Client: Which surface of the putative septation protein SpoVG does this nanobody cover?

The target sequence is MVEITEVRIYKMENSGNLKAYATVTLDESYAVHGLKVLEGEKGLWVSMPATKSKKTGEFKDVFHPISPEAREGLVAAVLLKYGDDGVGEAS

The starting nanobody is QLQLVESGGGLVQAGGSLRLSCTASGSSYGMGWFRQGPGKEREFVAYIRLSTGTTYYADSVKGRFTISRDNAKNTLYLQMNSLKSEDTAVYYCAALTPDEDMVMVWGKGTRVTVSS

This is the structural model for those sequences.
Amino acid sequence: MVEITEVRIYKMENSGNLKAYATVTLDESYAVHGLKVLEGEKGLWVSMPATKSKKTGEFKDVFHPISPEAREGLVAAVLLKYGDDGVGEAS
Amino acid sequence: QLQLVESGGGLVQAGGSLRLSCTASGSSYGMGWFRQGPGKEREFVAYIRLSTGTTYYADSVKGRFTISRDNAKNTLYLQMNSLKSEDTAVYYCAALTPDEDMVMVWGKGTRVTVSS
Repeated sequence: MVEITEVRIYKMENSGNLKAYATVTLDESYAVHGLKVLEGEKGLWVSMPATKSKKTGEFKDVFHPISPEAREGLVAAVLLKYGDDGVGEAS
Repeated sequence: QLQLVESGGGLVQAGGSLRLSCTASGSSYGMGWFRQGPGKEREFVAYIRLSTGTTYYADSVKGRFTISRDNAKNTLYLQMNSLKSEDTAVYYCAALTPDEDMVMVWGKGTRVTVSS
């Protein structure tokens, strides 16, 4: 099982639905950029990195978990870090 | 809609203990606690992955708070020991929903006041 070994949160300063960008590190070896923390009507959720298709105009994930267990691990790691009481990017 | 109901909040003196409970109306992948103190943003406290039992704690509560689950009662607990005035907050039960969108949803909260 791939391990989430670091999460970095970049909080947005305005009050829009986009709350933060996130970067995750897998197995101390691979960095994934472009995750987002979003506020919906029901609560917080995590959007996966995606690109917009020039052919169809639709967004397509460039990285996403393919099992419920992997998705939970990734989503929890990001949301728990987003809720950490640290100051911005304090290390 | 997954429903989360917190209980067990109240007034307690510094150094004391409280146990919070949360009942859930359905399944989730994991459950936890967040809190919002006066004039502060909601912050992470503790989380448990229900599939593995793995627990996570904010640094500010490690060693003092313990998260646990009673599977038979579908109930999440937060045991809070050695309470400090800084722990005064509304405590929210949280859960990751089991659907494809996997949203972290919240209960209405239970108020904990720690007097010194």

Consultant: It covers a target helix running from Pro68 to Gly83, charged around Glu69, Arg71 and Glu72 and hydrophobic from Val75 to Leu80, plus a neighbouring strand around Leu44. Numbering is sequential along each chain, with no antibody scheme. All structures and binding effects here come from computation rather than measurement. Each variant is compared with the template, the best design so far.

Client: What does p.Met102Asp + p.Val103Trp do to the binder?

Consultant: Met102 rests on the target's Arg71, Glu72 and Val75, and Val103 on its Lys42 and Gly43. Predicted affinity is far lower, with no reliable pose. Aspartate may repel Glu72, or tryptophan may crowd the strand.

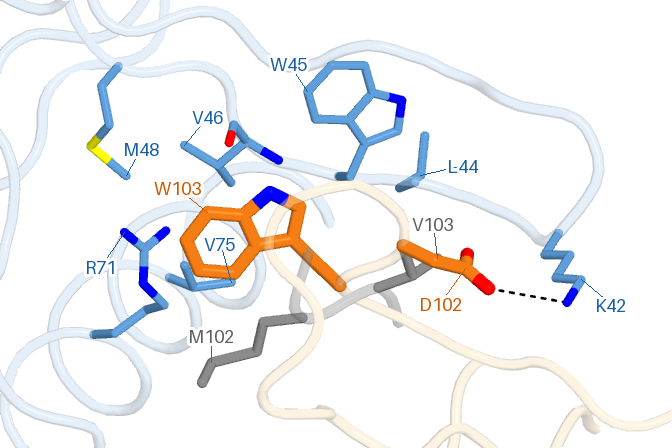
Here p.Met102Asp + p.Val103Trp appears with old side chains gray, new ones orange, and target residues, including Lys42, Arg71 and Val75, blue. Here and below, any dashes link polar atoms that lie close in one sampled model; some don't hold up in repeat predictions, and the text doesn't count them.

Client: And p.Gly30Ser + p.Ser51Phe?

Consultant: Both original residues only graze target Glu72. The pair is predicted to impair binding severely. No convincing complex forms, and this variant alone cannot tell us which mutation is responsible.

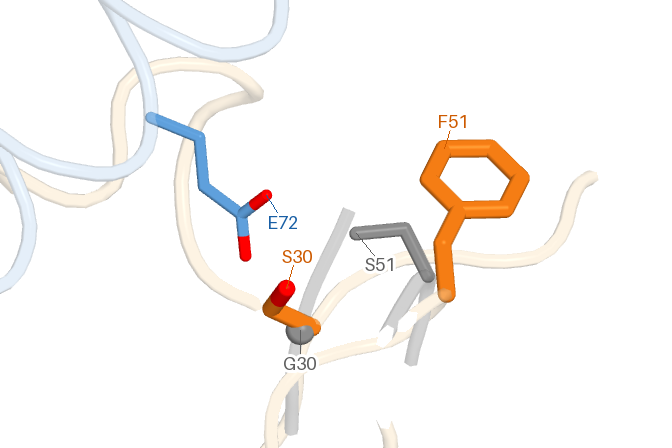
The p.Gly30Ser + p.Ser51Phe variant is overlaid on the template's pose beside target Glu72.

Client: What about p.Asp99Thr + p.Met102Phe?

Consultant: Asp99 has no lasting contact, while Met102 meets the target's Arg71, Glu72 and Val75. Predicted affinity is lower. Phe102 loses Val75, perhaps because the ring fits poorly, and a new salt bridge from binder Glu100 to target Lys42 does not compensate. Thr99 could also contribute.

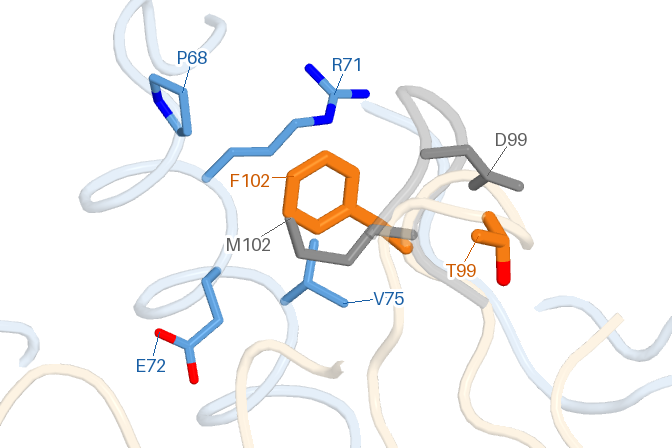
This shows p.Asp99Thr + p.Met102Phe with target Arg71, Glu72 and Val75.

Client: How does p.Arg49His + p.Ser51Asn fare?

Consultant: Arg49 forms a salt bridge with target Glu72 and hydrogen-bonds to the backbone of target Glu69; Ser51 brushes Glu72. This variant is predicted to impair binding. His49 and the binder's Gly30 backbone hydrogen-bond to Glu72, but both arginine links disappear, a plausible cause.

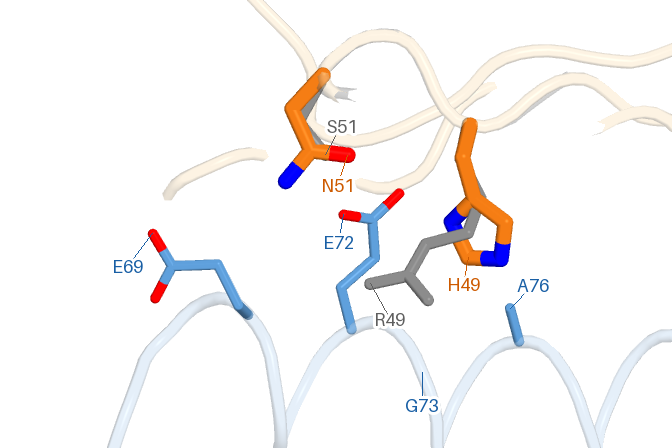
Target Glu69 and Glu72 accompany p.Arg49His + p.Ser51Asn.

Client: What about p.Ser51Phe alone?

Consultant: Serine scarcely reaches target Glu72. Predicted affinity is higher, so this becomes the template. Phe51 lies against the target's Pro68, Glu69 and Glu72, and the binder backbone at 30, 50 and 51 hydrogen-bonds to Glu72, although binder Trp106 leaves target Leu44. The ring probably helps seat the loop. This also implicates p.Gly30Ser in the earlier pair's loss.

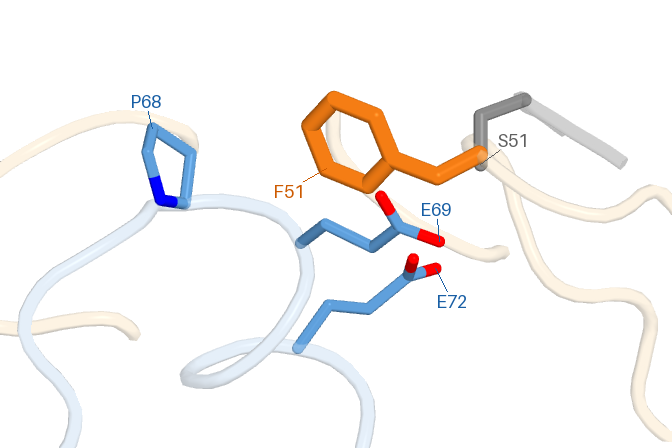
The p.Ser51Phe mutation appears with target Pro68, Glu69 and Glu72.

Client: And p.Tyr47Ile + p.Phe51Thr?

Consultant: Tyr47 hydrogen-bonds to the target's Glu72 and leans on its Ala76 and Leu80; Phe51 covers the helix's start. Predicted affinity is much lower, and the binder has no dependable placement. Removing both rings and the tyrosine hydroxyl probably sacrifices packing and hydrogen bonding together.

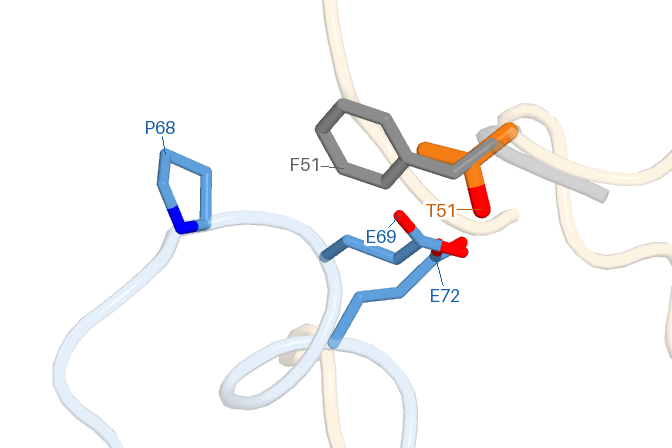
Overlaid on the template's pose, p.Phe51Thr appears with target Pro68, Glu69 and Glu72.

Client: What happens with p.Leu96Trp?

Consultant: Leu96 sits against target Val75 and Ala76. The mutation is predicted to impair binding greatly. No credible pose emerges, suggesting that tryptophan is too large for this hydrophobic spot.

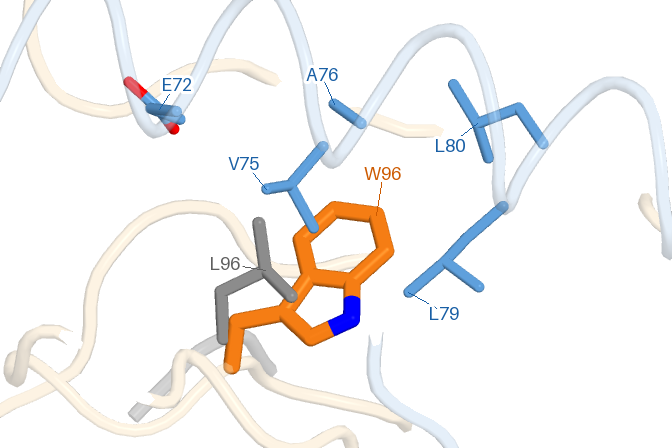
This view shows p.Leu96Trp with target Val75, Ala76 and Leu79.

Client: How about p.Leu50Gly + p.Phe51Ser?

Consultant: Both backbones hydrogen-bond to target Glu72, and the ring covers target Pro68, Glu69 and Glu72. Predicted affinity is about unchanged, and the template stays. Gly50 keeps its bond, which needs no side chain, while Ser51 makes little contact. The contacts do not explain why losing the ring is tolerated here.

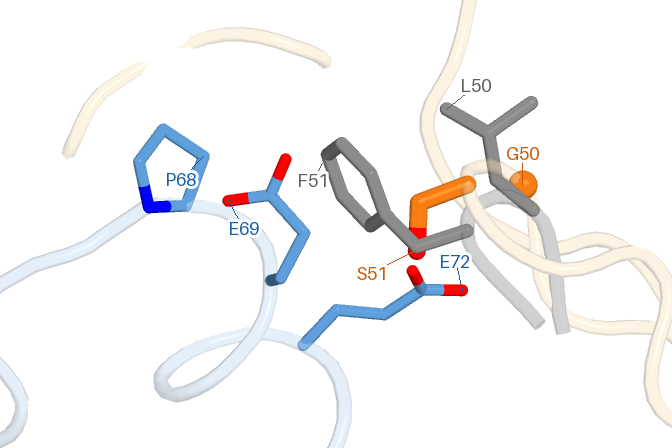
Target Pro68, Glu69 and Glu72 are drawn with p.Leu50Gly + p.Phe51Ser.

Client: And p.Arg49His by itself?

Consultant: Arg49 holds the target's Glu72 side chain and Glu69 backbone. With histidine, predicted affinity is far lower. His49 merely rests on Glu72; shorter and mostly uncharged, it apparently cannot replace the salt bridge or reach Glu69.

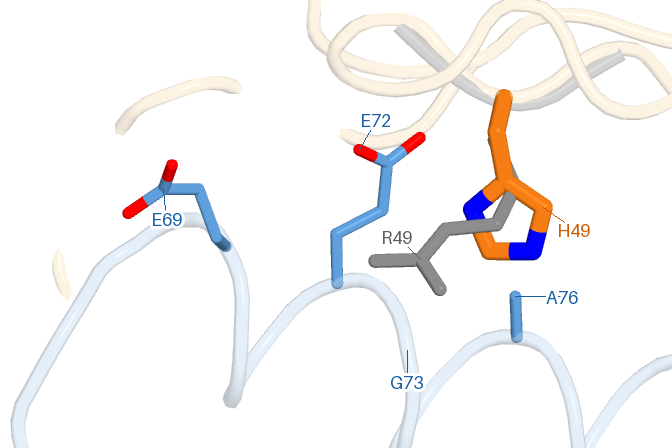
The p.Arg49His mutation is shown with target Glu69 and Glu72.

Client: What does p.Thr52Ile + p.Met104Thr do?

Consultant: Thr52 skims target Glu69. Met104 makes a backbone-to-backbone hydrogen bond with target Leu44 and contacts target Leu79. Together the mutations are predicted to impair binding sharply, leaving no trustworthy pose. Short, branched threonine may fill the space poorly, though neither mutation is isolated.

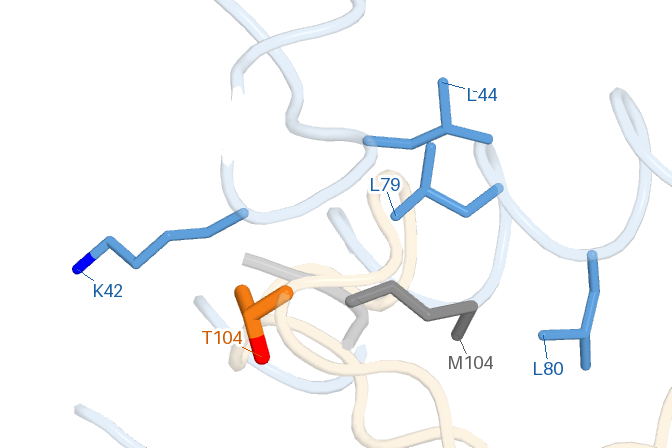
Superimposed on the template's pose, p.Met104Thr appears with target Leu44 and Leu79.

Client: And p.Met104Ser?

Consultant: This changes only the methionine bridging target Leu44 and Leu79. Predicted affinity is far lower, without a settled pose. Serine could make the same backbone bond, so the hydrophobic side chain probably matters.

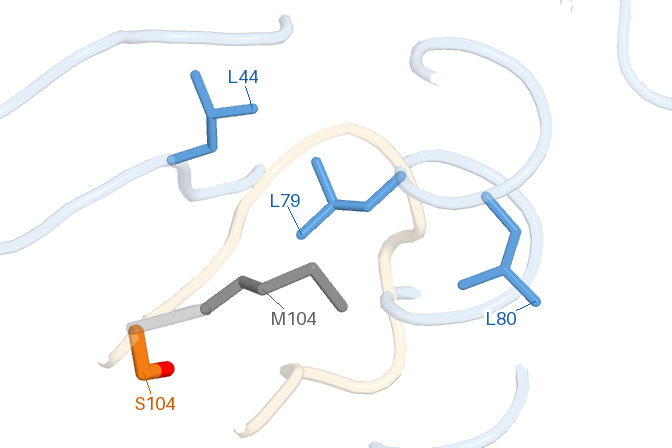
Target Leu44 and Leu79 are shown with p.Met104Ser, placed in the template's pose.

Client: What about p.Met102Asn?

Consultant: Met102 lies across target Arg71, Glu72 and Val75. Asparagine is predicted to impair binding. It hydrogen-bonds to Arg71 and still touches Val75, but leaves Glu72. A polar amide is probably a poorer neighbour for valine.

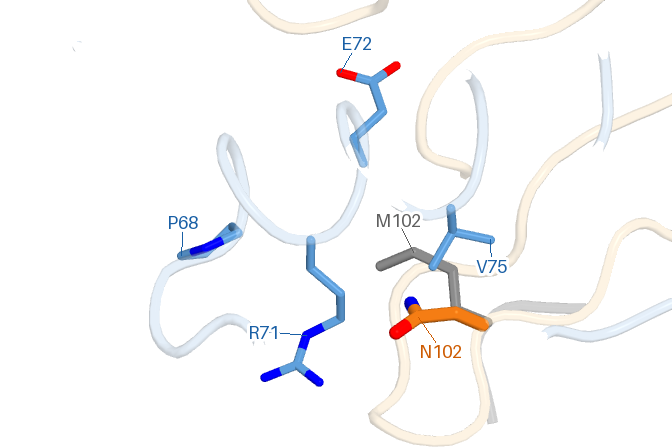
This shows p.Met102Asn with target Arg71, Glu72 and Val75.

Client: How does p.Tyr47Ile + p.Phe51Ile fare?

Consultant: Tyr47 spans target Glu72, Ala76 and Leu80, while Phe51 covers target Pro68, Glu69 and Glu72. Predicted affinity is much lower, with no reliable docking. Hydrophobicity alone seems insufficient. Both variants containing p.Tyr47Ile fare badly, but both also change position 51.

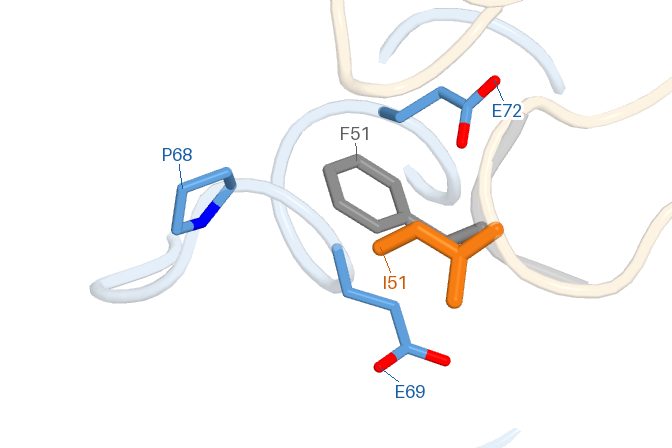
Laid over the template's pose, p.Phe51Ile appears with target Pro68, Glu69 and Glu72.

Client: And p.Phe51Arg?

Consultant: Phe51 contacts the target's Pro68 and acidic Glu69 and Glu72. The swap is predicted to impair binding. Arg51 only brushes Glu69, and the binder's backbone bonds to Glu72 vanish. Packing seems more useful here than complementary charge.

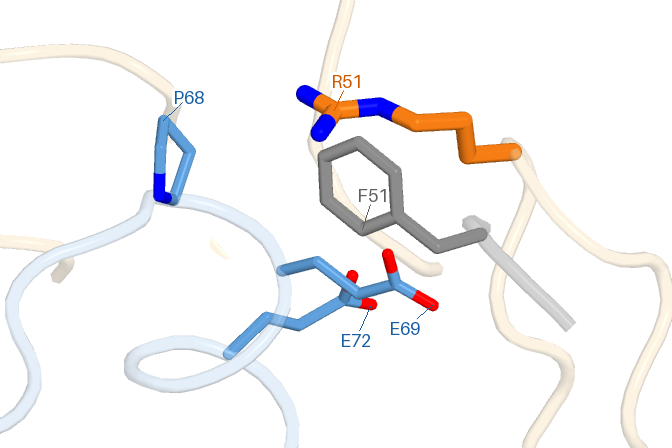
Target Pro68, Glu69 and Glu72 accompany p.Phe51Arg.

Client: What happens with p.Glu100Tyr + p.Met102Pro?

Consultant: Glu100 hardly meets target Arg71; Met102 touches target Arg71, Glu72 and Val75. The pair is predicted to improve binding and joins the template. Tyr100 lies against Arg71 and hydrogen-bonds to it through its own backbone, Pro102 retains Arg71 and Val75, and binder Phe44 gains target Asp84. Tyrosine may supply a broad packing surface while compact, nonpolar proline stiffens the loop, but their contributions cannot be separated.

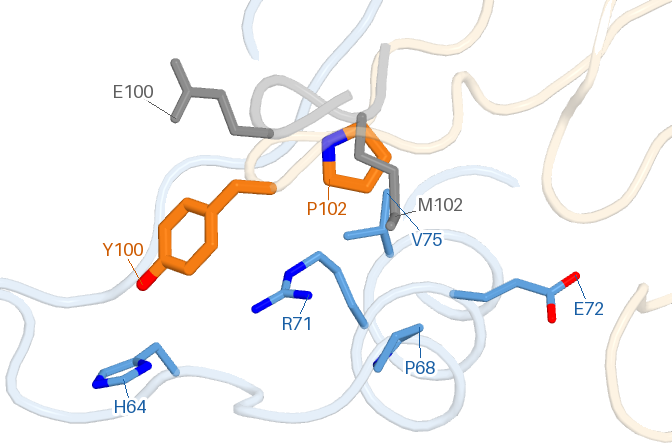
This view shows p.Glu100Tyr + p.Met102Pro with target Arg71 and Val75.

Client: What does p.Leu96Trp do on this template?

Consultant: Leu96 still nestles against target Val75 and Ala76. Again predicted affinity is far lower, with no clear pose. The altered loop apparently makes no extra room.

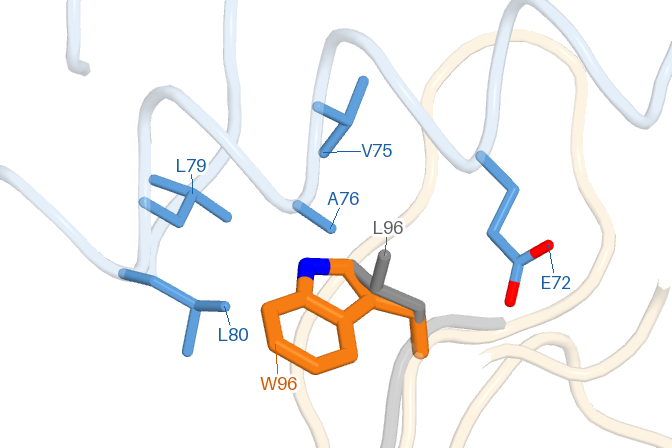
The p.Leu96Trp mutation appears with target Val75, Ala76 and Leu79.

Client: And p.Tyr56Val + p.Met104Tyr?

Consultant: Tyr56 touches target Leu80, and Met104 engages target Leu44 and Leu79. This variant is predicted to impair binding heavily. Val56 loses Leu80, while Tyr104 keeps Leu79 but loses the Leu44 bond. Hydrogen bonds from binder Phe44 to target Gly83 and binder Arg49 to target Glu69 also go, although binder Asp101 gains target Trp45. The bulky ring, the shortened residue 56, or both may shift the binder.

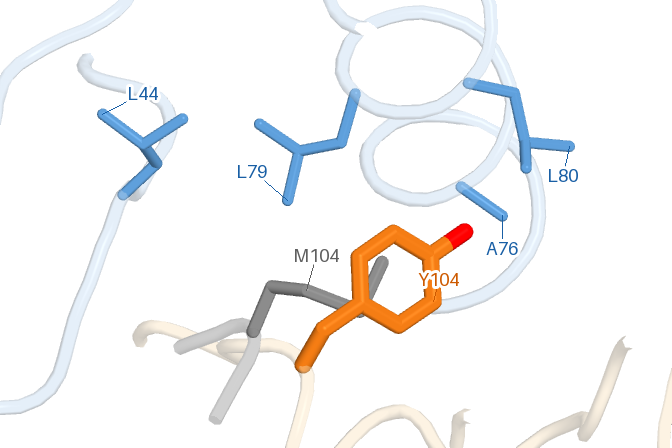
Target Leu44, Leu79 and Leu80 are drawn with p.Met104Tyr.

Client: How about p.Asp101Gln?

Consultant: In the template, Asp101 has no persistent target contact. Predicted affinity is essentially the same, so aspartate stays. Gln101 reaches target Trp45, but that contact seems to add little.

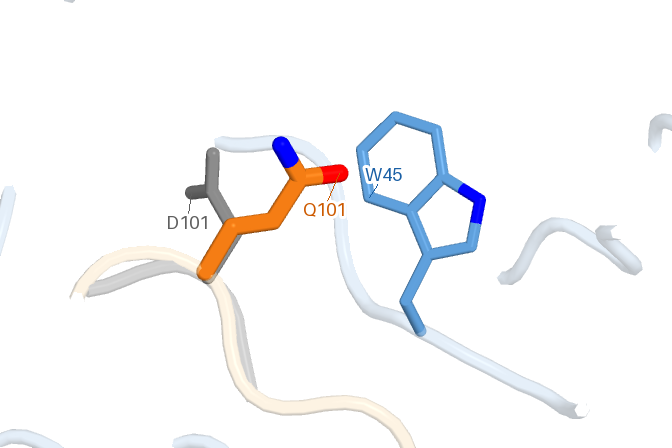
This shows p.Asp101Gln with target Trp45.

Client: And p.Leu96His?

Consultant: Leu96 contacts target Val75 and Ala76. Histidine is predicted to impair binding severely, and no dependable complex results. Like tryptophan, it probably has the wrong shape for this spot, and it also adds polarity.

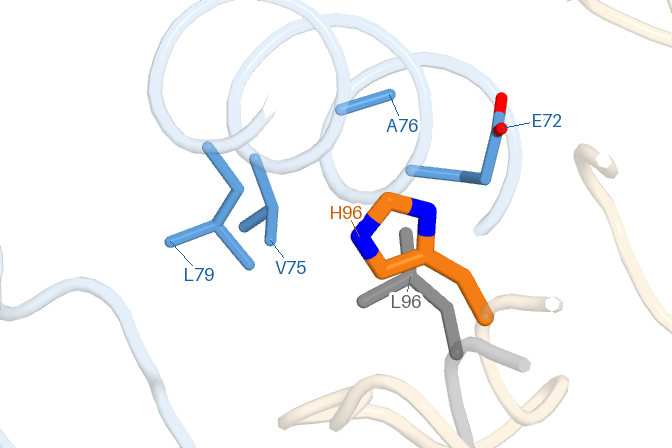
The p.Leu96His mutation is shown with target Val75, Ala76 and Leu79.

Client: Which design comes out best overall?

Consultant: The one carrying p.Ser51Phe + p.Glu100Tyr + p.Met102Pro. Its predicted affinity is far higher than the starting nanobody's, and its interface is modelled with confidence.

Its sequence is QLQLVESGGGLVQAGGSLRLSCTASGSSYGMGWFRQGPGKEREFVAYIRLFTGTTYYADSVKGRFTISRDNAKNTLYLQMNSLKSEDTAVYYCAALTPDYDPVMVWGKGTRVTVSS

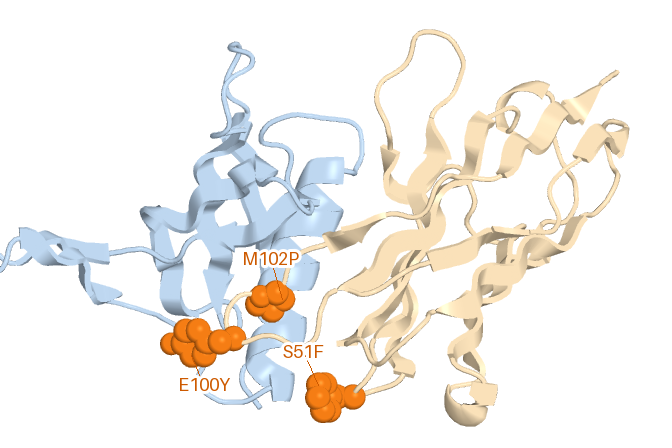
The whole final complex shows the target in pale blue, the binder in pale orange and the mutated side chains as orange spheres.

Client: So what does this target want from a binder?

Consultant: At the helix's charged end, the predictions favor surrounding target Glu72 with the binder's Arg49 charge, Tyr47 hydroxyl and backbone hydrogen bonds at 30, 50 and 51. Binder Tyr29 and Phe51 lay aromatic rings over target Pro68, while Tyr100 and Pro102, favored as a pair, cover target Arg71 and Val75.

Along the hydrophobic stretch, they favor fitted nonpolar side chains: binder Leu96 on target Val75 and Ala76, and flexible Met104 on target Leu79, its backbone paired with target Leu44. The binder's aromatic Phe44, Tyr47 and Tyr56 cover target Leu80.

They disfavor rings at binder position 96, histidine at 49, arginine at 51, asparagine at 102 and serine at 104. Less certainly, since the evidence comes from paired mutations, they argue against replacing Gly30 or Tyr47, or placing aromatic bulk at 102 or 104.